# Minibinder design against a Ruminococcus DUF3168 protein

The binder covered a target surface made mostly of loops, together with parts of a helix and neighbouring strands. Acidic side chains lay along much of it, interspersed with aromatic and aliphatic ones. The target was a DUF3168 domain-containing protein from Ruminococcus, possibly a single domain of it, and the binder was an 80-residue helical minibinder. All structures and binding outcomes here were predicted from models of the complex, not measured.

Target sequence: MSVLSKNLFTSIVGMFNEIIPAYFEDAAQDNEPIYCVINSPIRTGITDEDAELIAFYVDVYGNDKLFDNGEDIIDVCDNLRNRLNKSIIKALQLSGHLNFEKETPLQEAEFDINHRRQEWTARVFYYNKEGD

Starting binder: SRRERYAGLSDEEILEARRERYRQEQVRKYERIVEEGLMSDEEAIQFLEDTVEISRDKEFFRELKEYVLRLLEEKRRRRQ

Here is the predicted structure of the unmutated complex.
């Protein structure tokens, strides 16, 4: 899992980063009006020998100054889902696809920032060749 | 208190508080992983090494990895 997990999440972060700034297991960023964090991956599914199911969160954060109503972050989240659901993951020694599962608005009353959590799964086929 | 009324107003202070909350959550997550055995020792350390490489908060995750190694060693000694 070690090397393949790195390749997997490097690719997934890159896919989200094509749409909005995306980070892996990272804290809030002070200079970005909208961004997301990919975090807390866990293997959740029964797989045959060729595929594995991995669940993870995408926490989307939006600055109130640029998203003065909640619909702006909702539009961003809709765009993430629409563009990435069922998208193909390609990375070294693996392939797979992303599935959107659900989205939950989260309250950040303490920090007054918009926060929505998306739950995603990746169905991943690991490929291992002798001498790769 | 006037300090209490203004405690959340600085953008820099808010961001640092959010960073610290996230870091504390990560520490508690790995403490639970070690205590409950939610991952093998090797998987937990390798995942932290991968996280150091991918994350921008690298110094924190390096320190967290060192801390988790100490937790695992302490747990092993208690089981002897």
């Amino acid at each position: 899992m070690s090397v393949l997990s790195k390749n997997l999440f490097t690719s997934i972060v890159g896919m989200f980063n094509e749409i909005i700034p995306a980070y892996f297991e990272d804290a809030a960023q002070d200079n970005e009006p909208i961004y997301c964090v990919i975090n807390s991956p866990i293997r959740t599914g029964i797989t045959d020998e060729d595929a594995e199911l991995i669940a993870f969160y995408v926490d989307v954060y939006g600055n109130d100054k640029l998203f003065d109503n909640g619909e702006d972050i909702i539009d961003v989240c809709d765009n993430l889902r629409n563009r990435l659901n069922k998208s193909i993951i390609k990375a070294l020694q693996l392939s797979g696809h992303l599935n959107f599962e659900k989205e939950t608005p989260l309250q950040e009353a303490e920090f007054d920032i918009n926060h929505r959590r998306q739950e995603w799964t990746a169905r991943v086929f690991y490929y291992n060749k002798e001498g790769d | 208190s006037r300090r209490e009324r203004y405690a959340g107003l600085s953008d820099e202070e808010i961001l640092e508080a959010r960073r610290e909350r996230y870091r504390q959550e990560q520490v508690r997550k790995y403490e639970r992983i070690v205590e409950e055995g939610l991952m093998s020792d090797e998987e937990a350390i390798q995942f932290l090494e991968d996280t150091v490489e991918i994350s921008r908060d690298k110094e924190f995750f390096r320190e967290l990895k060192e801390y988790v190694l100490r937790l695992l060693e302490e747990k092993r000694r208690r089981r002897q």

Each step placed a mutation in the reference, the best binder up to that point, and compared the two.

## 1. Gln26Lys

For the Gln26Lys variant, the predicted strength of binding grew. In helix 2 of the binder, Gln26 had only grazed target Glu25. Lysine packed against that glutamate, formed a salt bridge with it and hydrogen-bonded to target Asn39. A long, positive side chain apparently suited this acidic spot, and the variant became the reference.

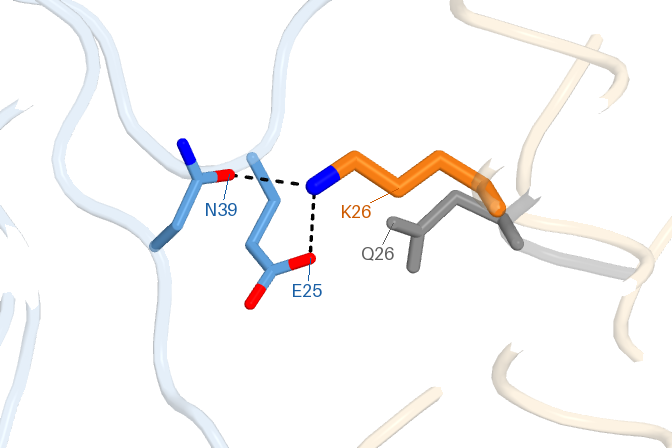
Gln26Lys near target Glu25 and Asn39, with the old side chain gray, the new one orange and target residues blue. The close-ups each come from a single predicted structure, whose polar contacts are dashed; the text follows the consensus of the predictions, so the two can differ.

## 2. Lys26Trp

Lys26Trp seemed highly unfavorable to predicted binding. The complex could not be modelled reliably, so no new contacts could be assigned. A bulky, neutral ring could not supply lysine's salt bridge to target Glu25 and may also have crowded the site. Lys26 stayed.

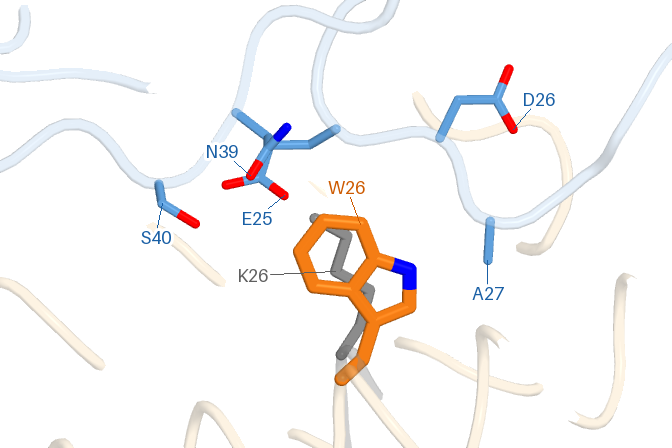
Lys26Trp with target Glu25, Asp26, Ala27, Asn39 and Ser40.

## 3. Arg19Asn

The computed verdict on Arg19Asn was a roughly equivalent binder. Arg19, in helix 2, had rested on target Ala27 and hydrogen-bonded to the backbone of Ala28. Asparagine rested on target Ala28 and bonded to the backbone of Gln29 instead. One set of loop contacts apparently substituted for another, and the reference was unchanged.

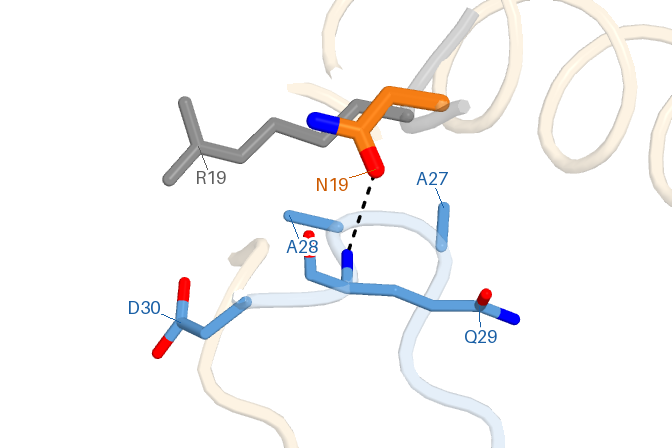
Arg19Asn beside target Ala27, Ala28, Gln29 and Asp30.

## 4. Ser55Gln

After Ser55Gln, predicted affinity was much lower. Ser55 sat in the binder loop following helix 3, in light contact with target Phe24 and Asp26. The variant gave no dependable binding geometry. Glutamine may have been too large for the space or disturbed the loop, and serine was retained.

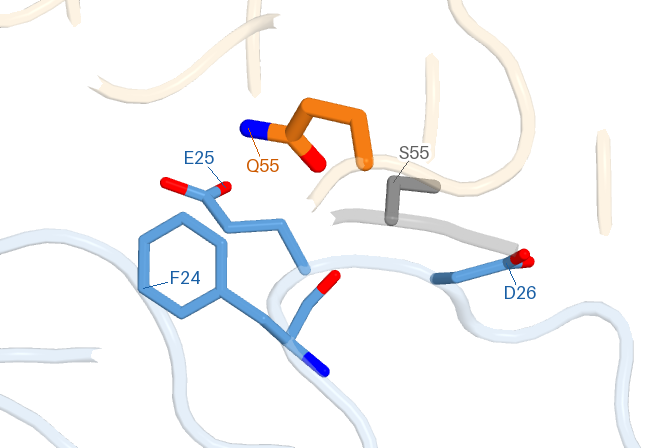
Ser55Gln near target Phe24, Glu25 and Asp26.

## 5. Lys26Glu

For the Lys26Glu variant, modelled affinity declined. The salt bridge to target Glu25 and the hydrogen bond to Asn39 disappeared, leaving two negative side chains close together. Repulsion probably added to the cost of the lost bonds, and the mutation was dropped.

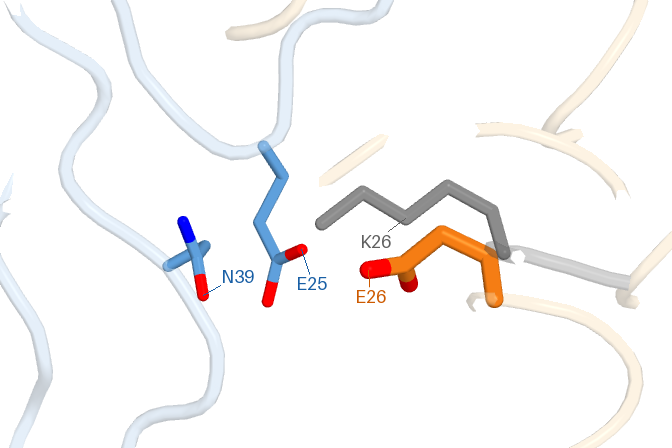
Lys26Glu with target Glu25 and Asn39.

## 6. Phe61Arg

Phe61Arg led to a predicted loss of affinity. Phe61, in helix 4, had lain against target Glu25, and arginine formed a salt bridge with it instead. Some contacts appeared elsewhere, but binder Asp50 lost its packing on target Lys6, as did binder Thr51 on Glu25. The new charge pair apparently could not replace the aromatic ring, so Phe61 stayed.

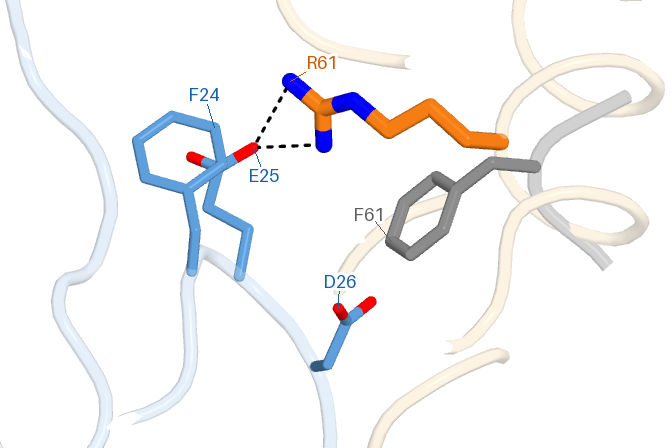
Phe61Arg near target Phe24, Glu25 and Asp26.

## 7. Lys26His

With Lys26His, the expected strength of binding shrank sharply. Histidine hydrogen-bonded to both the side chain and backbone of target Glu25, but lacked the salt bridge and the link to Asn39. Being shorter and mostly uncharged, it was plausibly a poor substitute, although the contacts did not explain so large a drop. Lysine was kept.

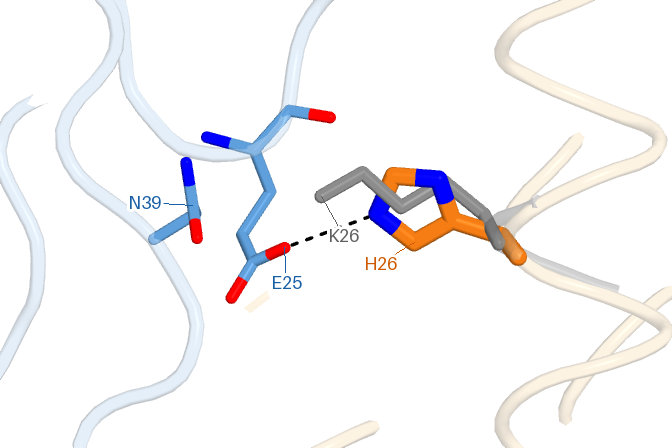
Lys26His with target Glu25 and Asn39.

## 8. Arg21Glu

Placed in the reference, Arg21Glu appeared unfavorable to modelled binding. From helix 2, Arg21 had formed a salt bridge with target Glu108 and leaned on Phe111. Glutamate held no stable contact with the target. Its negative charge was probably unwelcome beside this acidic loop, and it was not adopted.

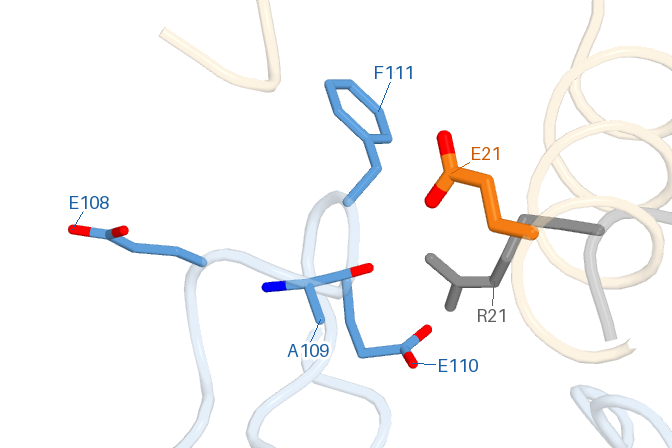
Arg21Glu beside target Glu108, Ala109, Glu110 and Phe111.

## 9. Phe61Leu

The prediction for Phe61Leu was a severely impaired binder. Leucine only brushed target Glu25, where the ring had packed. New contacts elsewhere, including binder Ile54 against target Phe9, did not compensate. Hydrophobicity alone seemed insufficient without the ring's reach and flat face, and the reference stood.

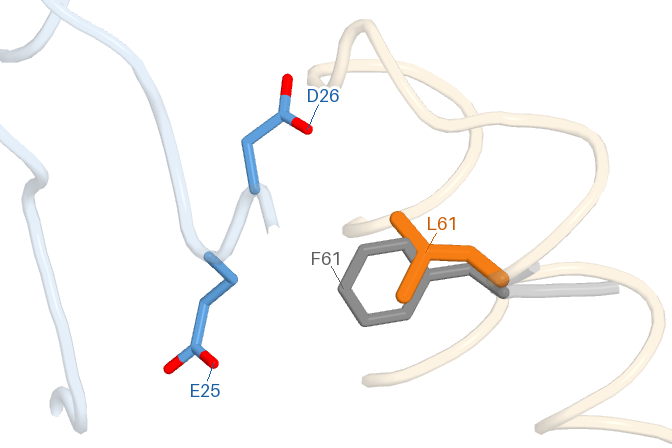
Phe61Leu near target Glu25 and Asp26.

## 10. Leu15Glu

After Leu15Glu, computed affinity was lower. Leu15, early in helix 2, had packed against target Gln29 and Asp30, whereas glutamate made only glancing contact with Gln29 and Asn31. Losing that packing while adding negative charge near an aspartate was the likely cost. Leucine remained.

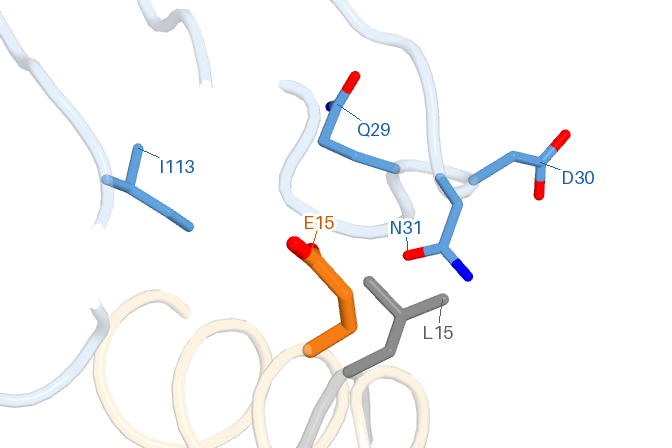
Leu15Glu with target Gln29, Asp30, Asn31 and Ile113.

## 11. Met39Tyr

For the Met39Tyr variant, predicted affinity declined. Met39, in the loop between helices 2 and 3, had packed on target Ile42. Tyrosine packed on target Pro41, Ile42 and Arg43 and hydrogen-bonded to the Pro41 backbone. These richer contacts did not account for the decline, and the mutation was set aside.

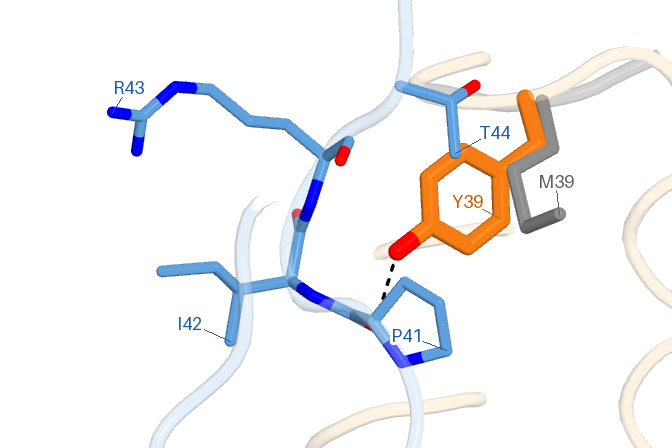
Met39Tyr with target Pro41, Ile42, Arg43 and Thr44, the old binder laid onto the new pose.

## 12. Lys26Leu

Lys26Leu brought a loss in expected affinity. Leucine hardly reached target Glu25 and could form neither the salt bridge nor the hydrogen bond to Asn39. Taken with the other substitutions here, this suggested a need for both length and positive charge. Lys26 was retained.

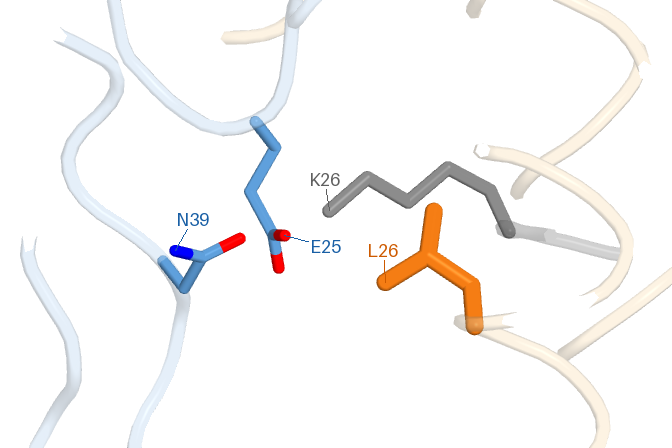
Lys26Leu with target Glu25 and Asn39.

## 13. Asp50Val

For the Asp50Val variant, the modelled strength of binding grew. Asp50, in helix 3, had packed on target Lys6 without forming a salt bridge. Valine kept that contact and added target Ser5. A nonpolar group probably sat more comfortably against the lysine's hydrocarbon stem than a carboxylate did. This variant became the reference.

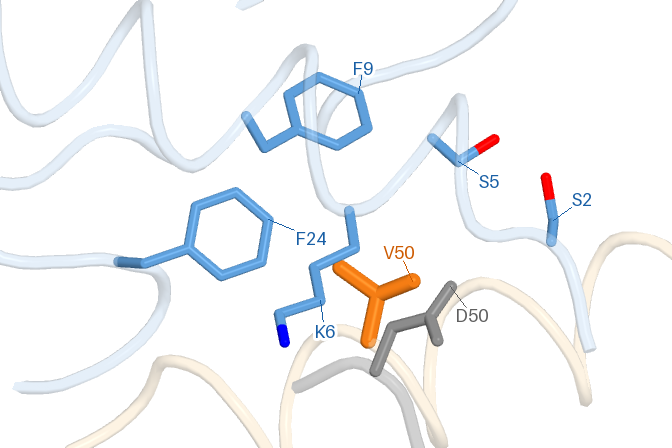
Asp50Val with target Ser2, Ser5, Lys6, Phe9 and Phe24.

## 14. Leu38Val

Leu38Val seemed unfavorable to predicted binding. At this position in the loop after helix 2, both side chains only skimmed target Ile42. Farther away, binder Arg56 lost its salt bridge with target Asp30. The local contacts offered no explanation, though a subtle shift in the binder's position was possible. Leu38 stayed.

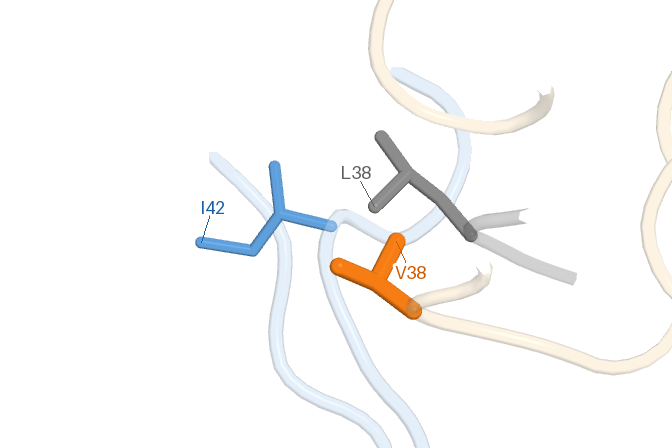
Leu38Val beside target Ile42.

## 15. Phe47Leu

The computed verdict on Phe47Leu was an improved binder. In helix 3, Phe47 had packed on target Phe9, while leucine reached Leu4 and Ser40 as well. Binder Lys29 and Arg32 also settled against target Ile42, and binder Glu43 against target Leu4. The smaller side chain seemingly let the surfaces close together, and it was carried into the reference.

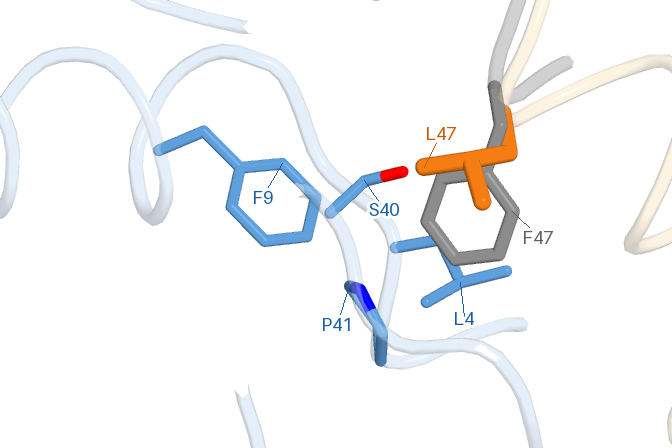
Phe47Leu with target Leu4, Phe9, Ser40 and Pro41.

## 16. Arg19Lys

After Arg19Lys, predicted affinity was about the same. Arginine had been packing on target Ala28 and Gln29, whereas lysine made only faint contact with Ala27 and Ala28. As with asparagine, the result suggested that this position contributed little. The reference kept Arg19.

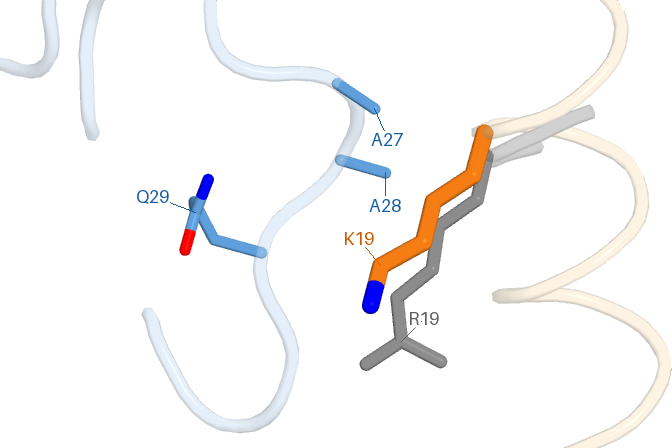
Arg19Lys beside target Ala27, Ala28 and Gln29.

## 17. Arg21Gln

For the Arg21Gln variant, modelled affinity held roughly steady. Arginine's salt bridges to target Glu108 and Glu110 vanished, and its packing on Phe111 dwindled to a light touch. Binder Arg32 also no longer sat close to the like-charged target Arg43, which may have offset the loss. Since glutamate had fared worse, avoiding negative charge here seemed more important than keeping the bridges. Arg21 remained.

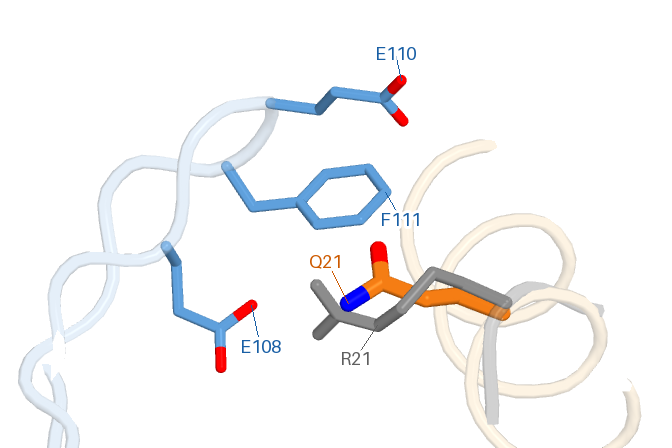
Arg21Gln with target Glu108, Glu110 and Phe111.

## 18. Phe61Met

Phe61Met gave a predicted affinity loss. Methionine scarcely met target Glu25. Salt bridges appeared elsewhere, but binder Lys29 lost its backbone hydrogen bond to target Ser40 and its packing on Ile42, and binder Ile14 left target Phe111. Like arginine and leucine, methionine apparently could not stand in for the ring, which was kept.

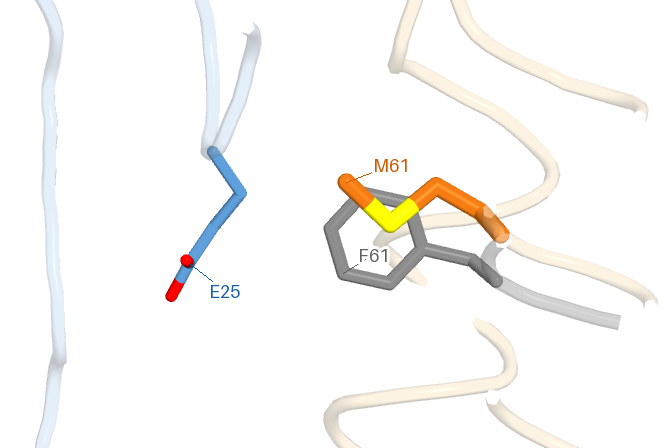
Phe61Met near target Glu25.

## 19. Glu53Gln

With Glu53Gln, the expected strength of binding persisted at about the same level. Glu53, in helix 3, had both packed against target Lys6 and formed a salt bridge with it. Glutamine preserved only the packing, suggesting that the charge pair added little. The reference was unchanged.

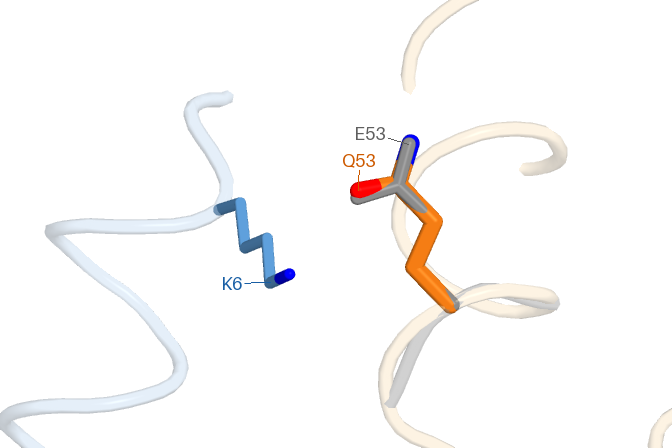
Glu53Gln beside target Lys6.

## The final design

The best design was the one reached in step 15, Gln26Lys+Phe47Leu+Asp50Val. It was predicted to bind far better than the starting binder, and its interface was modelled with confidence.

Final binder: SRRERYAGLSDEEILEARRERYRQEKVRKYERIVEEGLMSDEEAIQLLEVTVEISRDKEFFRELKEYVLRLLEEKRRRRQ

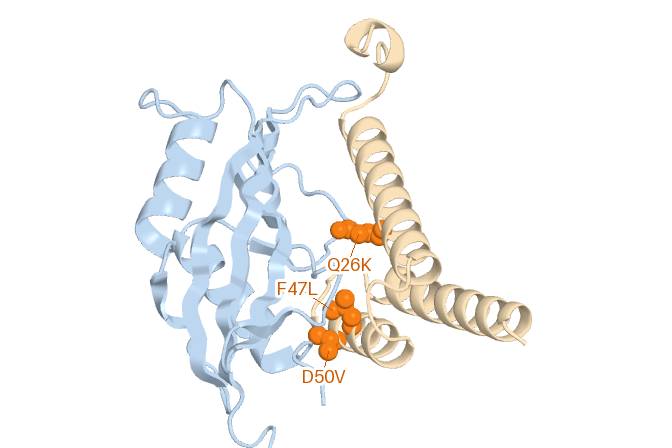
The final complex, with the target pale blue, the binder pale orange and side chains that differ from the start as orange spheres.

## What the predictions favored

Target Glu25 appeared to be the centre of the interface. The predictions favored a long, positive lysine at binder position 26, bridging to Glu25 and reaching Asn39, with an aromatic phenylalanine at 61 packed alongside. Around target Leu4, Ser5, Lys6 and Phe9, they favored modestly sized aliphatic side chains: leucine at binder position 47 and valine at 50.

Binder Tyr22 and Lys29 also contacted target Glu25, Arg56 paired with target Asp26 and Asp30, and helix 2 covered target Phe111. The roles of Tyr22, Lys29 and Arg56 were not tested by mutation.

Elsewhere on the binder, the models preferred a small serine at 55, leucine at 15 and 38, and methionine at 39. Positions 19, 21 and 53 tolerated neutral amides. They disfavored glutamate at 15, 21 and 26, all facing acidic target residues, as well as rings or leucine at 26 and non-aromatic side chains at 61. An added salt bridge or hydrogen bond did not by itself mean better predicted binding.